# Substitutions in a nanobody directed at a WD-repeat protein

The nanobody covered a surface of strands and loops on a WD_REPEATS_REGION domain-containing protein from Protostomia, where aromatic and aliphatic side chains lay among charged ones. All structures and binding outcomes were computed by a predictive model, not measured at the bench.

Target sequence (possibly one domain of the protein): MVFSTTLTQQVMGHTSVVSGRVESQLIAHDKEVYDIAFSRAGSGRDMFASVGADGSVRMFDIRNLKHSTIIYEDLNHAPLLRLAWNKQDTNYLATFAVDSVEVIILDLRVPCTPVARLNSHRAYVNGLAWAPHSSCHLCTASEDCQALIWDIQSMPRAIEDPILAYTAAGEINQIQWSSTQPDWIAICYNSAMEILRV

Starting nanobody: QVQLQESGGGLVQAGGSLRLSCAASGSISSRSNMGWYRQAPGKQRELVAAITGGGSTDYANSVKGRFTISRDNAANTVYLQMNSLKPEDTAVYYCNVRRYFGGIVVREYWGQGTQVTVSS

The two are predicted to dock like this:
């Protein structure tokens, strides 16, 4: 499916058209694409990754969009719902599948096999975010009403438990880690939003 | 994988009642919508009733006031109470579950269908 956006501006004394045109379009996945993340740091600025209904994580270089790399495929092709690129170490991504209690950590240098699995949630995961100031911390949120903070510094050792847990009054739909205030995490559930100091 | 099994269909006289049940073989997220569709011979499948995880319901105009949908989230089961049945309610009734995420259907399941026949 192709979307095209045209922006029109009218300037006093002249009619000008500023067109917002599609620069590039590609068929990225075998099924619907659900999420995209850009690499944030250094030489990775020209890279982005995507997840979708085909159960794959794919990586693209903006400089050469005709090639993509599949860096992970779910064994059962379960849809992958969200992904996040580590903000301090561009080798790491995190993702989760539909109806999964598990968040997986991927290392671009070791494709196809997760380097860690985070399994403490007791219900389906709905969100995740990496800390802006650390290569080793991420938060996860779930229908078990919990937001969890993980420290993955001990990899390759198994990550057994989160380092912090918060129980909200309802199933958490989304979680974000503030990009300017690394002590603050936001969650939402039901009609409420809460800011948590970590 | 989730499998859906309908039950409770059958033959009933006009004016009668039936209660359909649809049980899921596996866990269904509370954020899934559940519903009943029906298809008469030679016609397209149409929505009869739907219910969200939060309990909000929607009904086709042709069944409002006569049919009631309900769900038991702990049992992963949806019900359709059909009262004041009419011959035009004759159809195969299908159970449907849709798993939403971010406003998008990310999984969908259908049952095999159960026949409801209303005789005059």
């Amino acid at each position: 499916m192709v979307f095209s956006t045209t922006l029109t501006q009218q300037v006093m004394g002249h009619t000008s058209v500023v067109s917002g045109r599609v620069e590039s379009q590609l068929i990225a996945h075998d099924k619907e694409v659900y999420d995209i993340a850009f690499s944030r740091a250094g030489s990775g600025r020209d890279m982005f990754a995507s997840v979708g209904a085909d159960g794959s994580v794919r990586m693209f270089d903006i400089r050469n969009l005709k090639h993509s790399t599949i860096i992970y495929e779910d064994l059962n092709h379960a849809p992958l719902l969200r992904l996040a690129w580590n903000k301090q170490d561009t080798n790491y991504l995190a993702t989760f599948a539909v109806d999964s209690v598990e968040v997986i950590i991927l290392d671009l240098r070791v494709p196809c096999t997760p380097v860690a699995r985070l399994n403490s949630h007791r219900a389906y995961v709905n969100g995740l975010a990496w800390a802006p100031h650390s290569s080793c911390h991420l938060c996860t949120a779930s229908e078990d009403c919990q937001a969890l903070i993980w420290d993955i510094q001990s990899m390759p050792r198994a990550i057994e438990d989160p380092i912090l847990a918060y129980t909200a009054a309802g199933e958490i739909n989304q979680i974000q880690w503030s990009s300017t205030q690394p002590d603050w995490i936001a969650i939402c559930y039901n009609s409420a939003m809460e800011i948590l100091r970590v | 994988q989730v499998q859906l099994q309908e039950s409770g269909g059958g033959l009933v006289q006009a004016g009668g009642s039936l209660r359909l049940s649809c049980a899921a073989s596996g866990s269904i997220s509370s954020r899934s919508n559940m519903g009943w569709y029906r298809q008469a011979p030679g016609k397209q499948r149409e929505l009869v009733a739907a219910i969200t995880g939060g309990g909000s319901t929607d009904y086709a105009n042709s069944v409002k006031g006569r049919f009631t949908i309900s769900r038991d989230n702990a049992a992963n089961t949806v019900y359709l109470q059909m009262n004041s049945l009419k011959p035009e309610d004759t159809a195969v009734y299908y159970c449907n579950v849709r798993r939403y995420f971010g406003g998008i259907v990310v999984r969908e399941y259908w049952g095999q269908g159960t026949q409801v026949t209303v005789s005059s």

Residues are numbered sequentially along each chain, not by an antibody scheme. Initially, the binder's CDR1 loop met target Tyr124, Glu143, Glu171 and Asn173. Its CDR3 loop covered target Tyr34, Leu81, Arg82, Phe96, Val98 and Asn126, and formed salt bridges to target Asp99 and Glu143. Each nanobody mutant was made from, and compared with, the best design so far, called the template.

1. The mutant S29T, R99K, R107K ranked worse than the starting template. Binder Ser29 had rested against target Tyr124 and hydrogen-bonded to Glu143, binder Arg99 had bridged target Asp99 and Glu143, and binder Arg107 had lain on target Val98. The mutant could not be placed reliably. Lysine keeps arginine's charge but may span two carboxylates less well, although no single change was isolated.

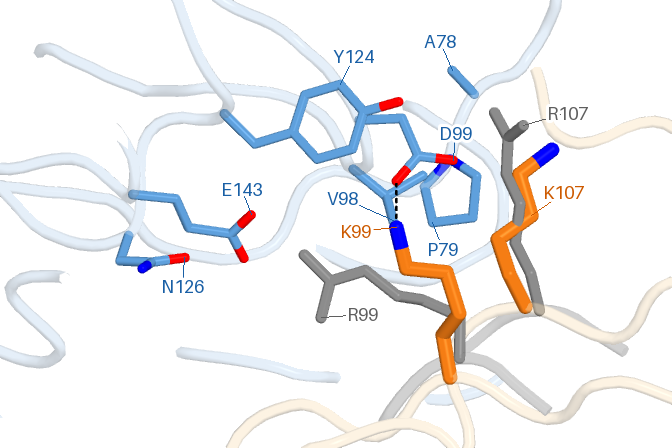
R99K and R107K near target Val98, Asp99 and Glu143, with old side chains in gray, new ones in orange and target residues in blue. Throughout, dashed lines are the polar contacts of just the one model drawn; the text follows the consensus of the predictions, so the two can differ.

2. With S29R alone, computed binding went down. The arginine kept the contact with target Tyr124 and replaced serine's hydrogen bond to target Glu143 with a salt bridge, while binder Arg107 gained a bridge to target Asp99. These contacts did not explain the decline; the position may simply suit a small side chain.

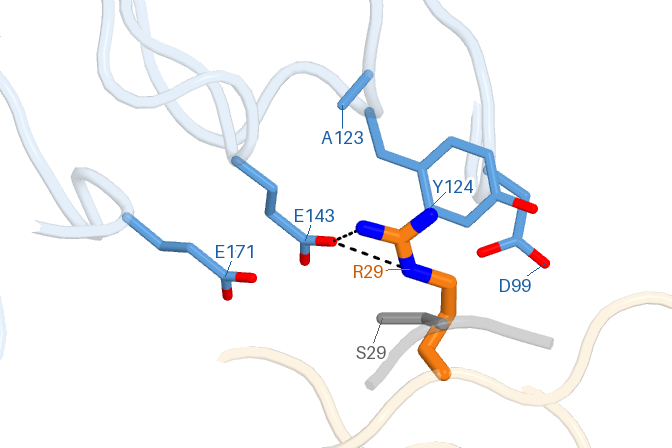
S29R with target Tyr124, Glu143 and Glu171.

3. S29D, V106I and R107L together were inferior by the score. In the template, binder Val106 sat against target Tyr34 and Leu81, but the model gave no dependable arrangement for the mutant. Aspartate at binder position 29 may have been repelled by target Glu143, though the two CDR3 changes could also have contributed.

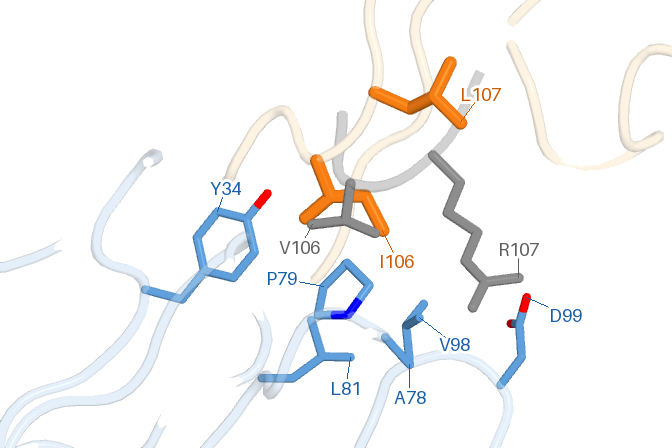
V106I and R107L beside target Tyr34, Leu81 and Val98.

4. The combination S27T, F101L, R107S ranked far worse. Binder Ser27 had only grazed target Tyr124, whereas binder Phe101 had nestled among target Leu81, Arg82, Phe96 and Asn126. Leucine would plausibly fill that space less fully than a flat aromatic ring, but the changes came together and the mutant's placement was uncertain.

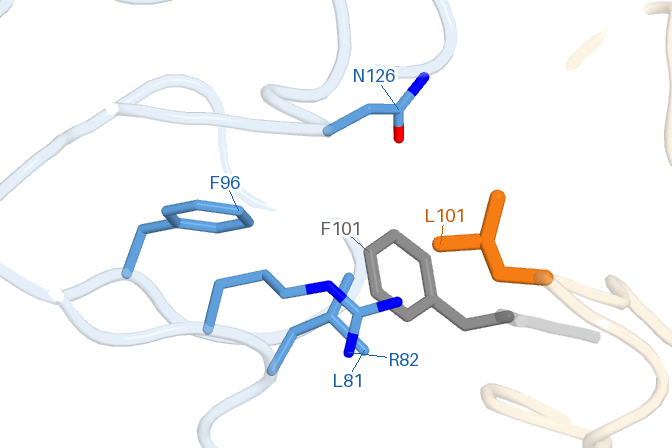
F101L among target Leu81, Arg82, Phe96 and Asn126.

5. A mutant bearing R31L, R99K and R107L was far less likely to bind, by the model. Binder Arg31 had formed salt bridges with target Glu143 and Glu171, and hydrogen bonds with Asn173 and the Glu171 backbone. A leucine side chain can make none of these. No reliable complex emerged, perhaps because two arginines facing the acidic patch were replaced at once.

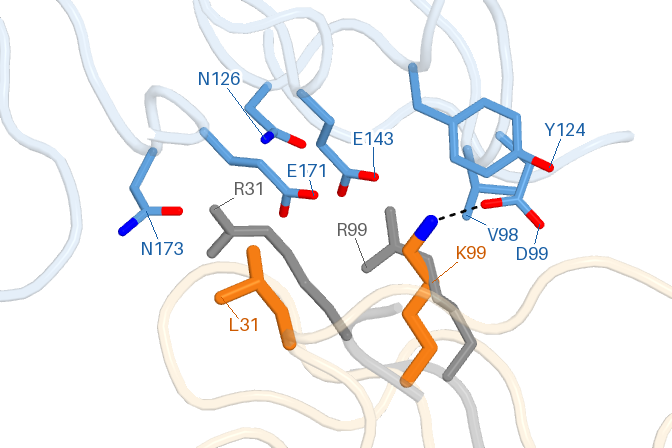
R99K and R31L near target Asp99, Glu143, Glu171 and Asn173.

6. Computed binding went up with G102D. Binder Gly102 had scarcely reached target Arg82, whereas the aspartate formed a salt bridge with it, a charge pairing that probably accounted for the gain. Elsewhere, binder Ile104 picked up a contact with target Leu7, and binder Arg107 a bridge to target Asp99. This mutant became the template.

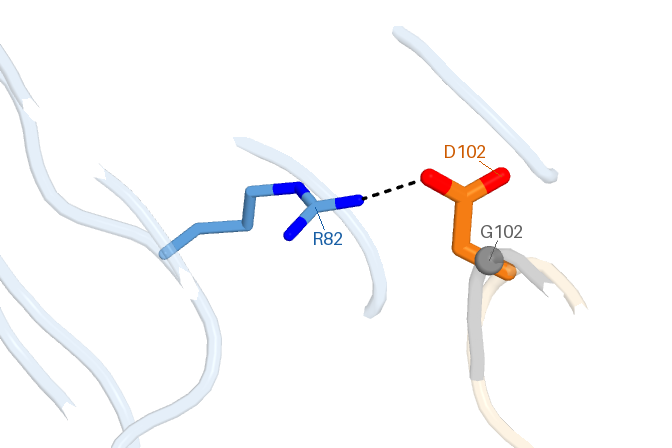
G102D beside target Arg82.

7. The mutant R31N, D102G, R107A was superior by the score and became the template. Binder Asn31 merely brushed target Glu143, giving up arginine's salt bridges and hydrogen bond, and the return to glycine removed the bridge to target Arg82. Binder Ala107 stayed against target Val98 but could not pair with target Asp99, which instead gained a hydrogen bond from binder Tyr109. Binder Ile104 and Val106 lost contacts with target Leu7 and Val98, respectively. With so much lost, the contacts did not readily explain the improvement, although shortening residue 107 may have made room for the binder's Tyr109.

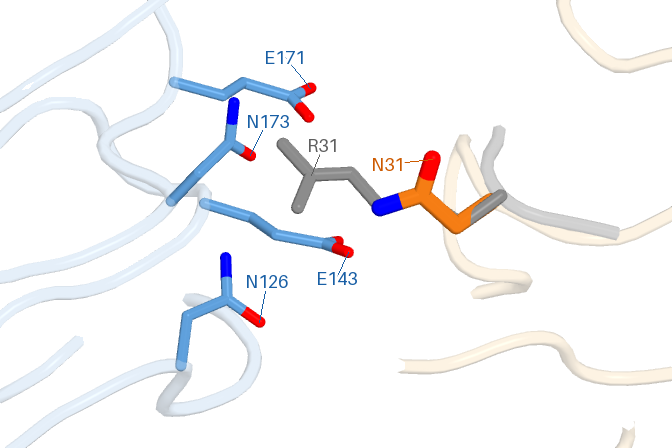
R31N with target Glu143, Glu171 and Asn173.

8. A107K left computed binding about the same, and the template kept alanine. Both side chains lay against target Val98, suggesting that lysine's extra length and charge added little here.

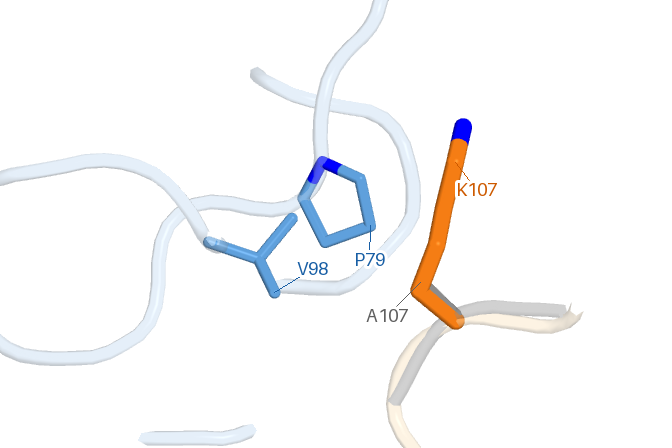
A107K next to target Pro79 and Val98.

9. With N31H, V105F and V106M, computed binding fell sharply. Binder Asn31 and Val105 had made only glancing contact with target Glu143 and Tyr34, respectively, while binder Val106 had fitted against target Tyr34 and Leu81. All three replacements were larger and may have crowded the interface, but the modelled complex was too uncertain to show this.

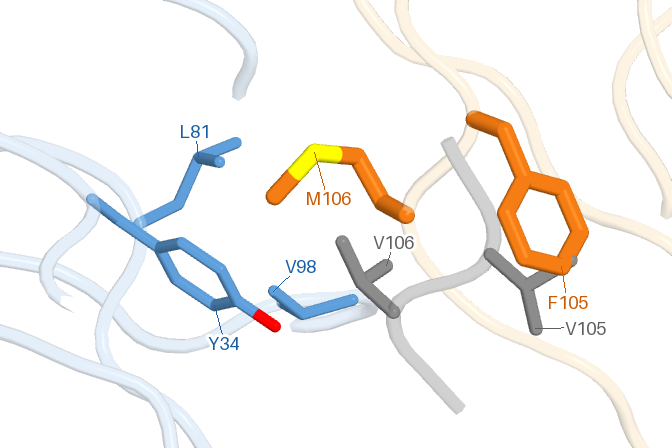
V106M and V105F near target Tyr34, Leu81 and Val98.

10. I104R ranked about level with the template and was not carried forward. Isoleucine's nonpolar contact with target Tyr34 gave way to a salt bridge with target Glu32. One interaction apparently compensated for the other.

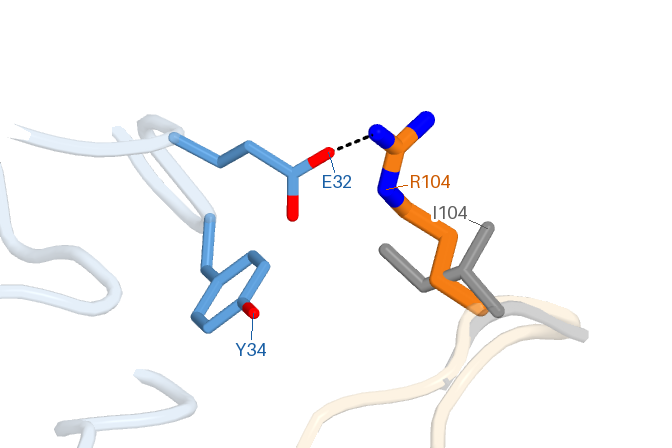
I104R with target Glu32 and Tyr34.

11. S27M, N31R and G102D made the nanobody more likely to bind, by the model, and all three entered the template. Binder Met27 kept serine's backbone hydrogen bond and contact with target Tyr124, and its longer, nonpolar side chain also reached target Ala123. The restored binder Arg31 paired with target Glu171 and hydrogen-bonded to Asn173, while binder Asp102 again bridged to target Arg82. Broader packing and complementary charges may both have helped, but their shares were not separated.

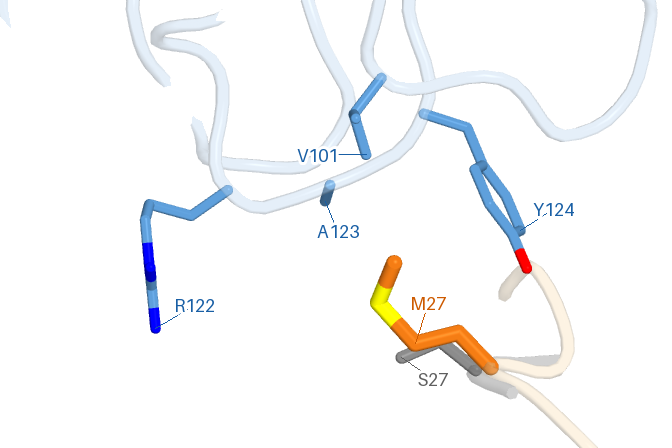
S27M beside target Val101, Arg122, Ala123 and Tyr124.

12. The set S29H, R99K, Y109R was markedly inferior by the score. In the template, binder Ser29 and Tyr109 hydrogen-bonded to target Glu143 and Asp99, respectively, and binder Arg99 bridged both acids while leaning on target Val98. The model could not settle the mutant on the target. Since the changes added positive charge near these acids, side-chain shape and hydrogen-bond geometry probably mattered more than net charge.

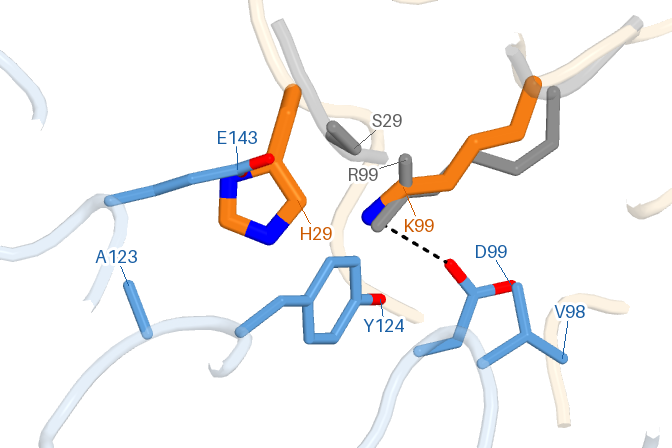
R99K and S29H near target Asp99, Tyr124 and Glu143.

13. Computed binding dropped steeply with S29D, R31A and A107P. The mutant's own contacts could not be assigned with confidence. Alanine could not keep binder Arg31's bonds to target Glu171 and Asn173, and aspartate put a negative charge where serine had bonded to target Glu143. Proline, replacing the alanine next to target Val98, may also have strained the CDR3 backbone.

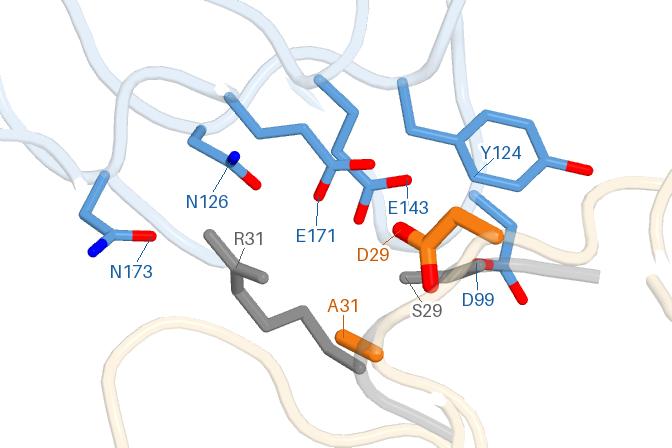
S29D and R31A, with the mutant overlaid on the template's pose, near target Tyr124, Glu143, Glu171 and Asn173.

14. The mutant M27S, I28L, R31N ranked worse. Binder Ser27 retained the backbone hydrogen bond to target Tyr124 but lacked methionine's packing against Ala123 and Tyr124. Binder Leu28 just reached target Tyr124, where isoleucine had made no consistent contact, and binder Asn31 traded arginine's bonds for a faint touch on target Glu143. The bridge from binder Arg99 to target Glu143 and the hydrogen bond from binder Tyr109 to target Asp99 also disappeared, suggesting that the CDR1 changes unsettled CDR3. Because R31N had also appeared in the improved mutant 7, it could not be assumed to be the cause.

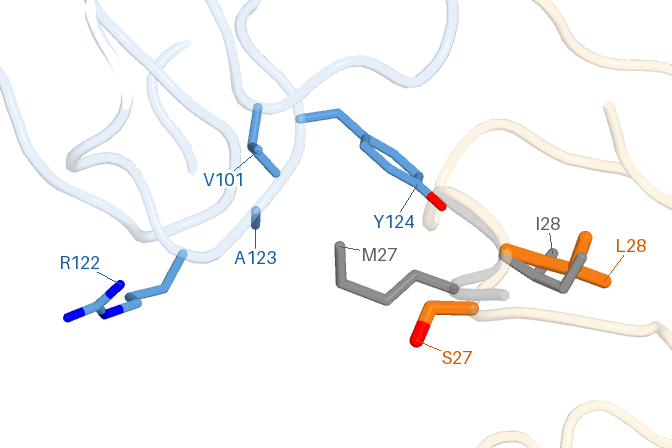
M27S and I28L beside target Ala123 and Tyr124.

15. With S30P, R99Y and F101Y, the model judged binding far less likely. Proline lacked the hydrogen-bond donors of binder Ser30, which had bonded to target Glu171, and tyrosine could not reproduce binder Arg99's salt bridges. F101Y added a hydroxyl to the ring that had lain against target Leu81 and Phe96. Any of these could have mattered, and no trustworthy complex was obtained to distinguish them.

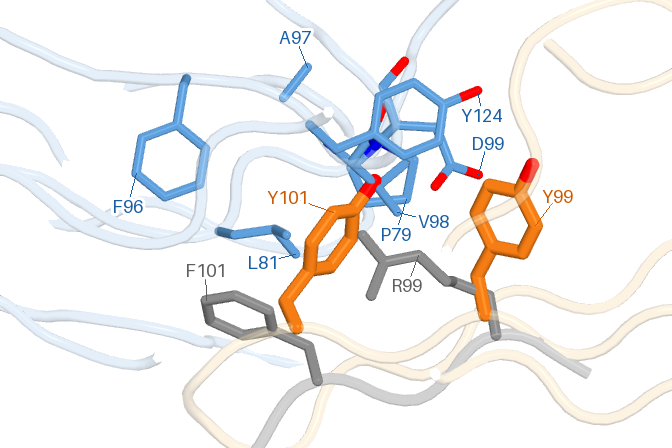
F101Y and R99Y, with the mutant overlaid on the template's pose, near target Leu81, Phe96, Val98 and Asp99.

The best design overall was mutant 11, which differed from the starting nanobody by S27M, G102D and R107A. It ranked far better than the start, and its interface was predicted with moderate confidence.

Final nanobody: QVQLQESGGGLVQAGGSLRLSCAASGMISSRSNMGWYRQAPGKQRELVAAITGGGSTDYANSVKGRFTISRDNAANTVYLQMNSLKPEDTAVYYCNVRRYFDGIVVAEYWGQGTQVTVSS

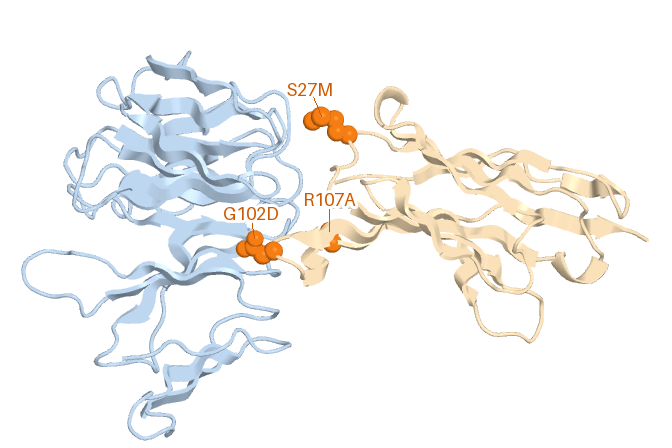
The whole final complex, with the target in pale blue, the binder in pale orange and the side chains that differ from the start as orange spheres.

The predictions favored a binder that met the target's acidic Asp99, Glu143 and Glu171 with arginine at position 99, small hydrogen-bonding side chains at 29 and 30, and tyrosine at 109. Arginine at binder position 31 suited the same patch, although one improved mutant did without it. Binder Phe101 and the compact Val106 covered the nonpolar surface around target Tyr34, Leu81 and Phe96. An aspartate at binder position 102, facing target Arg82, was the only change that raised computed binding on its own. Methionine at 27, against target Ala123 and Tyr124, and alanine at 107, against target Val98, were favored in combination with other changes. Binder position 107 also accepted lysine, and 104 took either isoleucine or arginine.

The predictions disfavored arginine at binder position 29, despite its added salt bridge. Every mutant that replaced binder Ser29, Arg99, Phe101 or Val106 ranked lower, even when the replacement was conservative, though the last three were only ever changed alongside other residues.